# Substitutions in a minibinder against the putative response regulator rcp1

The starting design is an 80-residue helical minibinder that rests its first and third helices against the putative response regulator rcp1 from Terriglobia. All structures and binding outcomes here are computational predictions, with no experimental measurement behind them.

Target sequence: MNASVICAARILVIEDNASDVFLLDRALKKQDFPFELVHLLSGGEALAFIRRQGAYADAENPSLILVDLNLSKYTGEDILREIRCASHLNGVPVCVWSSSRSRKDEALLKELGVTRFITKPSGLGQFMEIGRTIKDLFAGHGGG

Starting design: MKKEEYEDVVDEIIDLLIALQEKLDQGEEIPDEKLEKMEKLLEKFEKVSKSDDKKELLKVMRREYREVLIKARELRKRRQ

Here is the predicted structure of the unmutated complex.
Amino acid sequence: MNASVICAARILVIEDNASDVFLLDRALKKQDFPFELVHLLSGGEALAFIRRQGAYADAENPSLILVDLNLSKYTGEDILREIRCASHLNGVPVCVWSSSRSRKDEALLKELGVTRFITKPSGLGQFMEIGRTIKDLFAGHGGG
Amino acid sequence: MKKEEYEDVVDEIIDLLIALQEKLDQGEEIPDEKLEKMEKLLEKFEKVSKSDDKKELLKVMRREYREVLIKARELRKRRQ
Repeated sequence: MNASVICAARILVIEDNASDVFLLDRALKKQDFPFELVHLLSGGEALAFIRRQGAYADAENPSLILVDLNLSKYTGEDILREIRCASHLNGVPVCVWSSSRSRKDEALLKELGVTRFITKPSGLGQFMEIGRTIKDLFAGHGGG
Repeated sequence: MKKEEYEDVVDEIIDLLIALQEKLDQGEEIPDEKLEKMEKLLEKFEKVSKSDDKKELLKVMRREYREVLIKARELRKRRQ
């Protein structure tokens, strides 16, 4: 049993669709575990966060990073590569969130060591189940 | 304060949509009162949906509700 897991899980979400983030927030709240959702709306904000620039110079590390592969002005690949180049983010689980999954995406995810690929479902019921998927990433399965 | 108002309405909409879908999956008809409640909740959210973000969320919720209505009509045709 990890006492640190009782503290709020700090989840960084990089997603330019605010309605998806709002639904994610609702799905996490239904799982009845402590979390804090930090939402970055753009690839530019994400890069600034990853590089600890500007307003993010003293930002706390997240417990998990969720990256949308389909950001409007940046590719999620660009963001994933920046995360993996940032040594202060070593060990932070990185999950990818996308409306669809291609073979190119799967190869990229393996190359960059992504912890989990989450396909955005089309139905609200399935969307709410994403909250459990994310909660389970914080549960200690082996201790350690 | 305004954030809390719309969150409560959205939570009610989500909970009701899921409950309606579960009833339909079980082959149960949906009482008109539940559909009227959903309509009122969607109108209530629309009144507080000032930003483009909230308007997009409203569109998603109305699409989900339309799917519920389609299934509810199909079920009524089969059961009388």

In binder helix 1, Y6 and V10 lie against target F22, I14 against target R26 and M128, and L17 against target L124. Binder E7 and D11 form salt bridges with target R26, as D15 does with target K30. In binder helix 3, D53 meets target A18, L57 covers target F22 and L23, and E64 touches target L124.

Each mutant is built on, and compared with, the working design, meaning the best so far. Substitutions always refer to the binder.

## 1. I18L and V60I

I18 in helix 1 touches target G125, while V60 in helix 3 has no stable contact. The modelled interface improves, and this mutant becomes the working design. L18 reaches target K30, L124 and M128, and I60 grazes target S19 and L23. New hydrogen bonds join binder D53 to target S19 and binder E64 to the target L124 backbone. Better nonpolar packing is plausible, though neither substitution is tested alone.

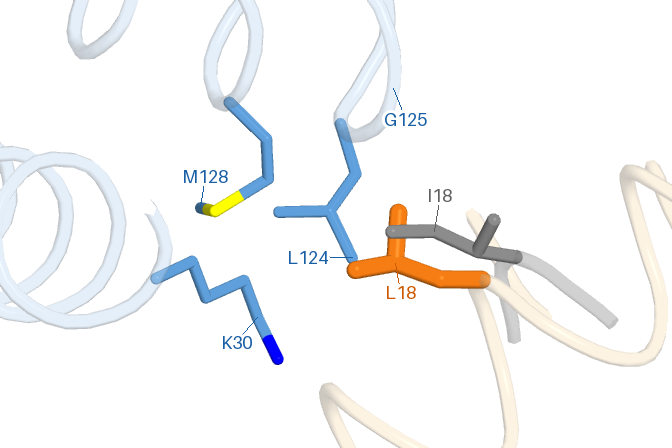
I18L with target K30, L124, G125 and M128, showing the old side chain in gray, the new in orange and target residues in blue. These views use one predicted model apiece and draw its polar contacts as dashes; the text follows the consensus of the predictions, so the two can differ.

## 2. E67K

E67 in helix 3 makes no lasting target contact. Predicted affinity is essentially unchanged, and the working design stays. K67 only brushes target S122, probably too peripheral a contact for the charge reversal to matter.

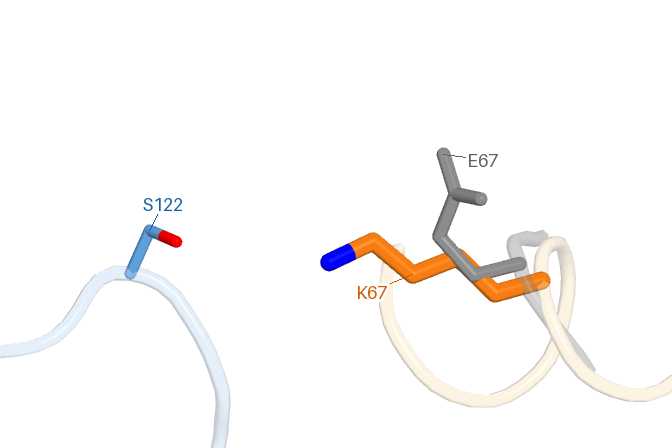
E67K beside target S122.

## 3. I14L, L20M and Q21E

In helix 1, I14 contacts target R26 and M128, L20 has no steady partner, and Q21 skims target G125. The mutant is expected to reduce affinity and is dropped. It cannot be placed reliably on the target, so contacts offer no explanation.

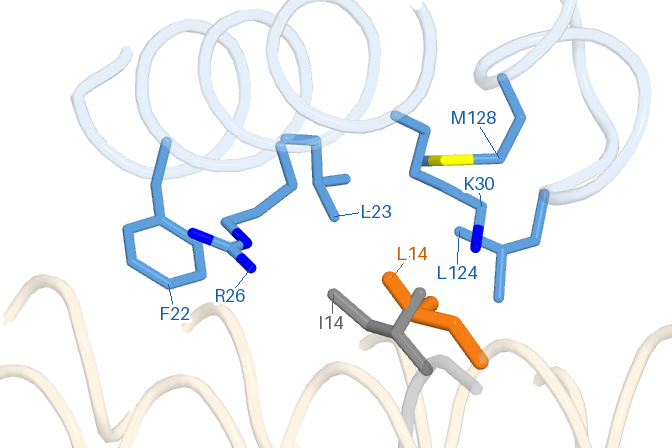
I14L with target F22, L23, R26, K30, L124 and M128.

## 4. E64W

E64 in helix 3 lies against target G123 and L124 and hydrogen-bonds to the latter's backbone. This substitution is expected to enhance affinity and is carried forward. W64 keeps both neighbours, extends to target L23 and F127, and hydrogen-bonds to the target S122 backbone. The indole probably suits this hydrophobic patch better than a carboxylate, while still offering a hydrogen-bond donor.

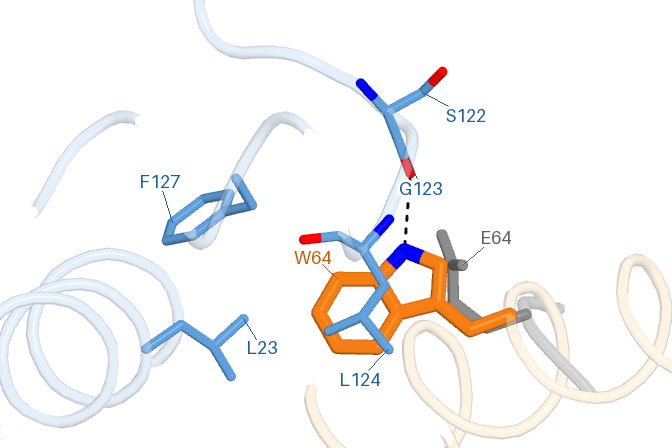
E64W with target L23, S122, G123, L124 and F127.

## 5. I14R

I14 sits against target R26 and M128. The modelled interface deteriorates sharply, and isoleucine is retained. No dependable binding pose emerges. A long, positive side chain is probably ill suited to a partly nonpolar site beside target R26 and K30.

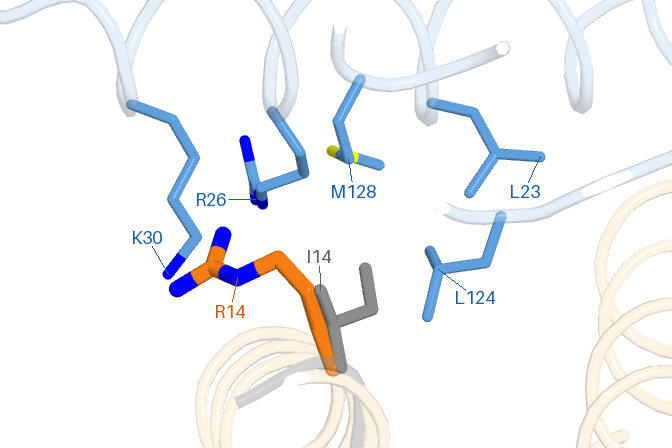
I14R, laid onto the earlier design's pose, with target L23, R26, K30, L124 and M128.

## 6. E7P and V10E

E7 and V10 in helix 1 both contact target F22. The pair is expected to reduce affinity and is discarded. P7 loses its contact, while E10 remains against the ring. Proline may disturb the helix, and glutamate brings charge to a nonpolar surface; either could be responsible.

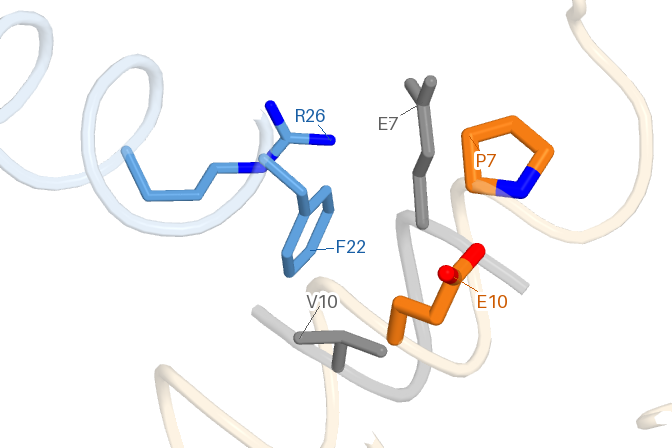
V10E and E7P with target F22 and R26.

## 7. D11G and W64Y

D11 forms a salt bridge with target R26, and W64 spans the patch around target L23 and F127. The modelled interface deteriorates, so the working design stands. G11 cannot form the bridge. Y64 keeps target G123 and L124 but loses target L23, F127 and the S122 hydrogen bond, and binder I60 also parts from target L23. Losses at either site could explain the result.

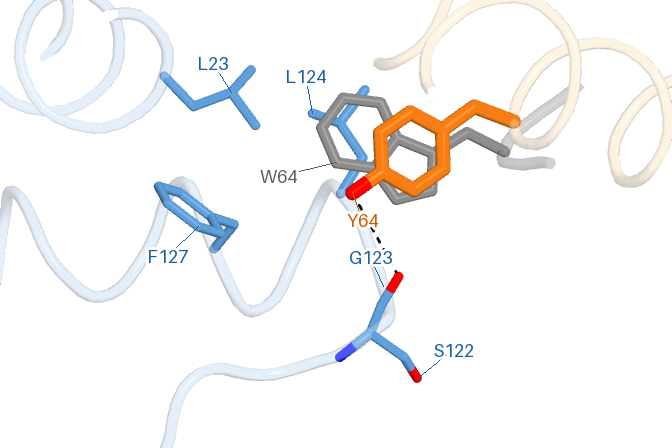
W64Y with target L23, S122, G123, L124 and F127.

## 8. V10E and L57N

V10 contacts target F22, and L57 in helix 3 covers target S19, F22 and L23. This mutant is expected to reduce affinity greatly and is not kept. Its placement is uncertain. Both substitutions put polar groups by target F22, plausibly undermining hydrophobic packing from both helices.

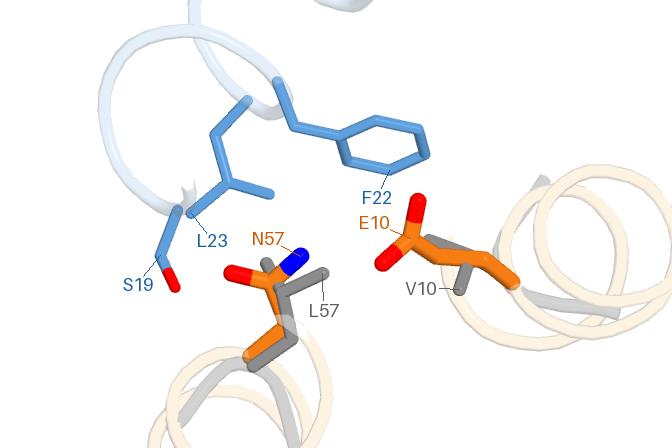
L57N and V10E, laid onto the earlier design's pose, with target S19, F22 and L23.

## 9. L57K

Here L57, which covers target S19, F22 and L23, is changed alone. The modelled interface deteriorates, and leucine stays. K57 gains a salt bridge with target D20 but leaves target F22. The ion pair apparently cannot replace leucine's nonpolar fit.

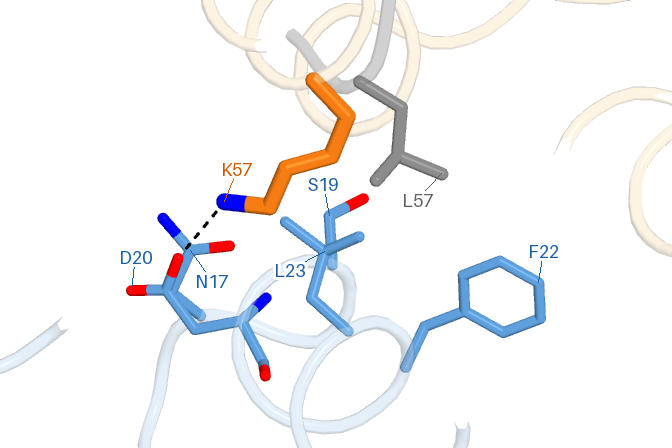
L57K with target N17, S19, D20, F22 and L23.

## 10. Q21Y and W64T

Q21 lightly touches target L124 and G125, while W64 reaches target L23 and F127. The pair is expected to reduce affinity severely and is set aside. No reliable complex is obtained. Threonine is probably too small to replace the indole, although Y21 may also contribute.

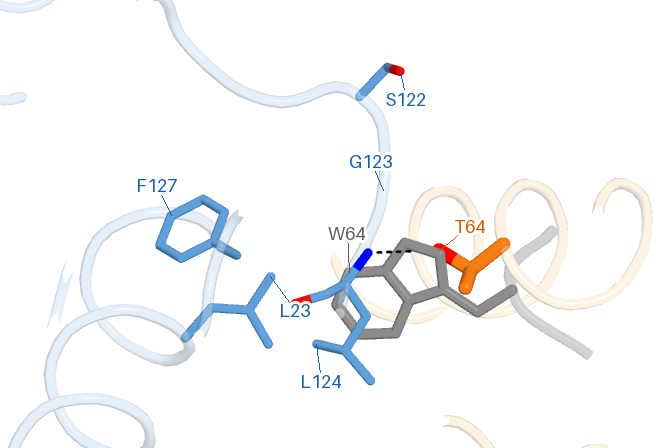
W64T with target L23, S122, G123, L124 and F127.

## 11. D11R and I14M

D11 pairs with target R26, and I14 contacts target R26 and M128. The modelled interface deteriorates markedly, leaving the working design in place. The pose is unresolved. R11 would exchange attraction to target R26 for repulsion, but its effect cannot be separated from that of M14.

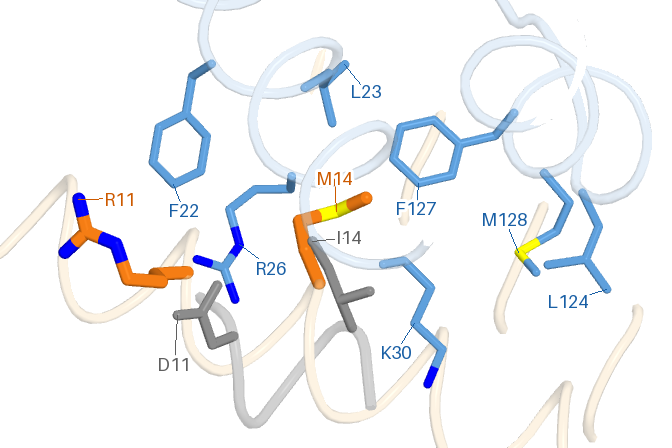
I14M and D11R with target F22, L23, R26, K30, L124, F127 and M128.

## 12. Q21E, D53Y and E56N

Q21 skims target L124 and G125. In helix 3, the D53 backbone hydrogen-bonds to target S19, while E56 touches that serine and hydrogen-bonds to target N17. Together the substitutions are expected to enhance affinity, and all are adopted. Y53 keeps the backbone bond and covers target A18, S19 and F22. N56 hydrogen-bonds to target N17 and S19, and E21 settles against target L124. Added packing and hydrogen bonding may both help. Q21E also appears in mutant 3, so it is evidently tolerated in at least this setting.

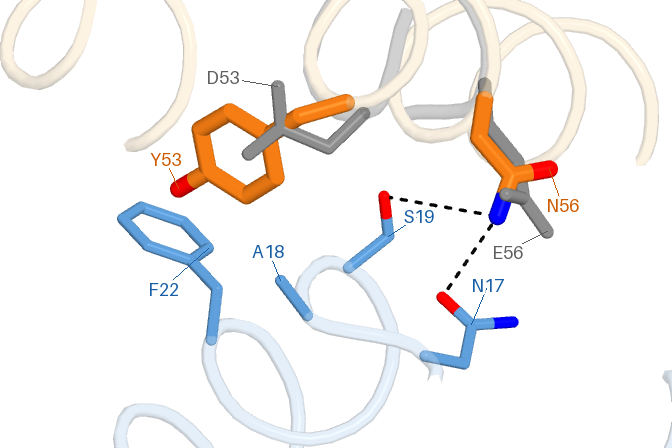
D53Y and E56N with target N17, A18, S19 and F22.

## 13. Y6W and M61L

In the working design, neither Y6 in helix 1 nor M61 in helix 3 holds a steady target contact. The modelled interface improves, and both substitutions are kept. W6 reaches target F22, whereas L61 stays off the target. The binder L57 backbone gains a hydrogen bond to target S19, and binder E21 loosens from target L124. The larger ring is a plausible cause, though L61 could act indirectly.

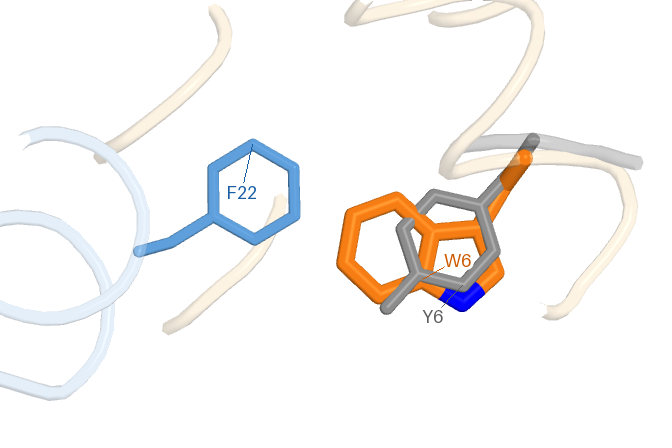
Y6W beside target F22.

## 14. N56Y and L57P

N56 hydrogen-bonds to target N17 and S19, while L57 bonds to target S19 through its backbone and covers target F22 and L23. A large reduction in affinity is expected, and the mutant is rejected. These hydrogen bonds vanish, and P57 retains only target F22. Helix 1 contacts also shift, with binder E7 leaving target F22 and pairing with target K29. Proline lacks a backbone NH and may distort helix 3, while tyrosine seems a poor replacement for the compact amide.

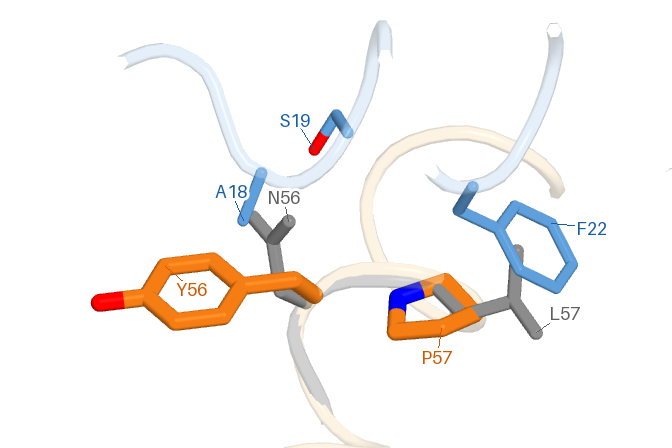
L57P and N56Y, with the old binder laid onto the new pose, near target A18, S19 and F22.

## 15. W6A and E7L

W6 and E7 both touch target F22, and E7 now also pairs with target R26. The modelled interface deteriorates substantially, so both original residues remain. A6 loses the target, and L7 keeps target F22 without the salt bridge. Losing aromatic and ionic contacts together probably accounts for the drop.

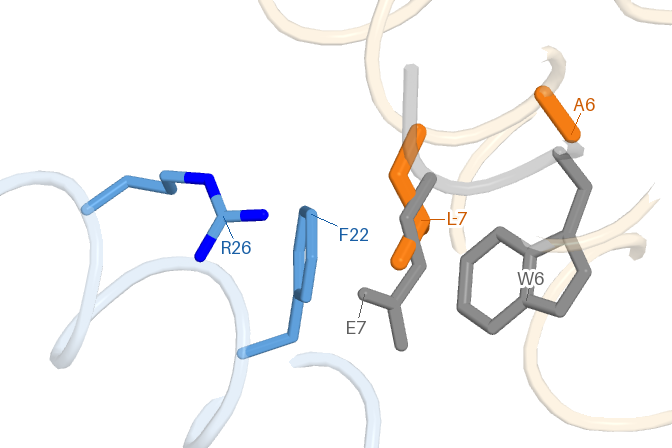
E7L and W6A with target F22 and R26.

## 16. M1S and E21K

M1, at the N-terminus, has no stable contact, and E21 only grazes target L124 and G125. The mutant is expected to enhance affinity and becomes the working design. S1 stays clear of the target, while K21 lies against target L124, perhaps through its aliphatic stem. Binder I14 regains target R26, and binder E67 hydrogen-bonds to the target L124 backbone. Neither substitution is isolated.

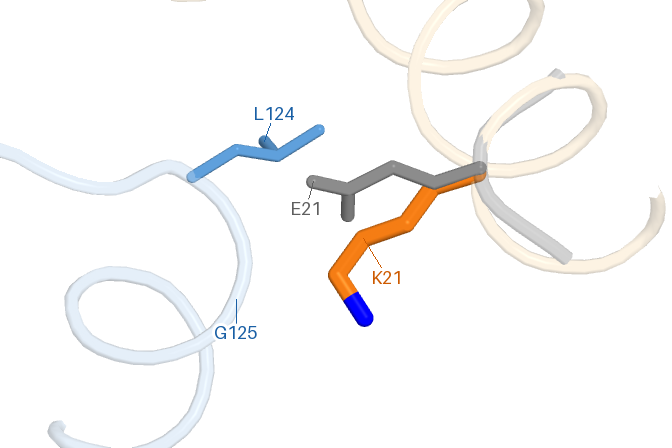
E21K with target L124 and G125.

## Final design and target preferences

Mutant 16 is the best overall, with a confidently modelled interface and a predicted affinity far above that of the start. It carries M1S, Y6W, I18L, Q21K, D53Y, E56N, V60I, M61L and E64W.

Final design: SKKEEWEDVVDEIIDLLLALKEKLDQGEEIPDEKLEKMEKLLEKFEKVSKSDYKKNLLKILRRWYREVLIKARELRKRRQ

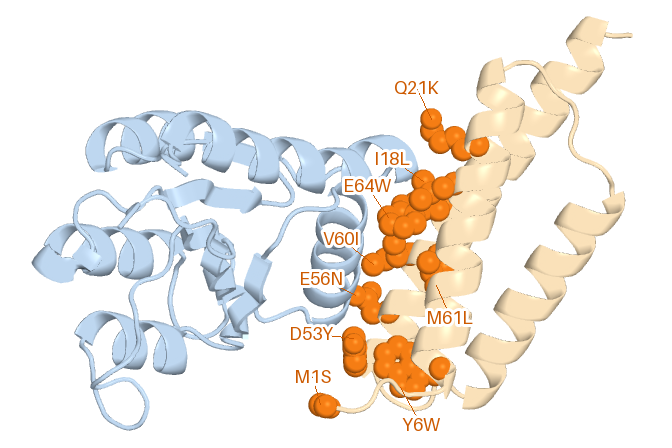
The final complex, with the target in pale blue, the binder in pale orange and side chains differing from the start as orange spheres.

The predictions favor nonpolar cover for two neighbouring target surfaces. Binder W6, V10, Y53 and L57 surround target F22, while binder L18, I60 and W64 share the patch formed by target L23, L124, F127 and M128. Single substitutions give the clearest support to isoleucine at binder position 14, leucine at 57 and tryptophan at 64.

Around this core, the predictions favor acidic residues at binder positions 7, 11 and 15 facing target R26 and K30, and a small hydrogen-bonding side chain at 56 for target N17 and S19. They disfavor positive charge at binder positions 14 and 57. With less certainty, because the substitutions come in combination, they also disfavor charge at 10, loss of the acids at 7 and 11, smaller side chains at 6 and 64, and proline in either contacting helix.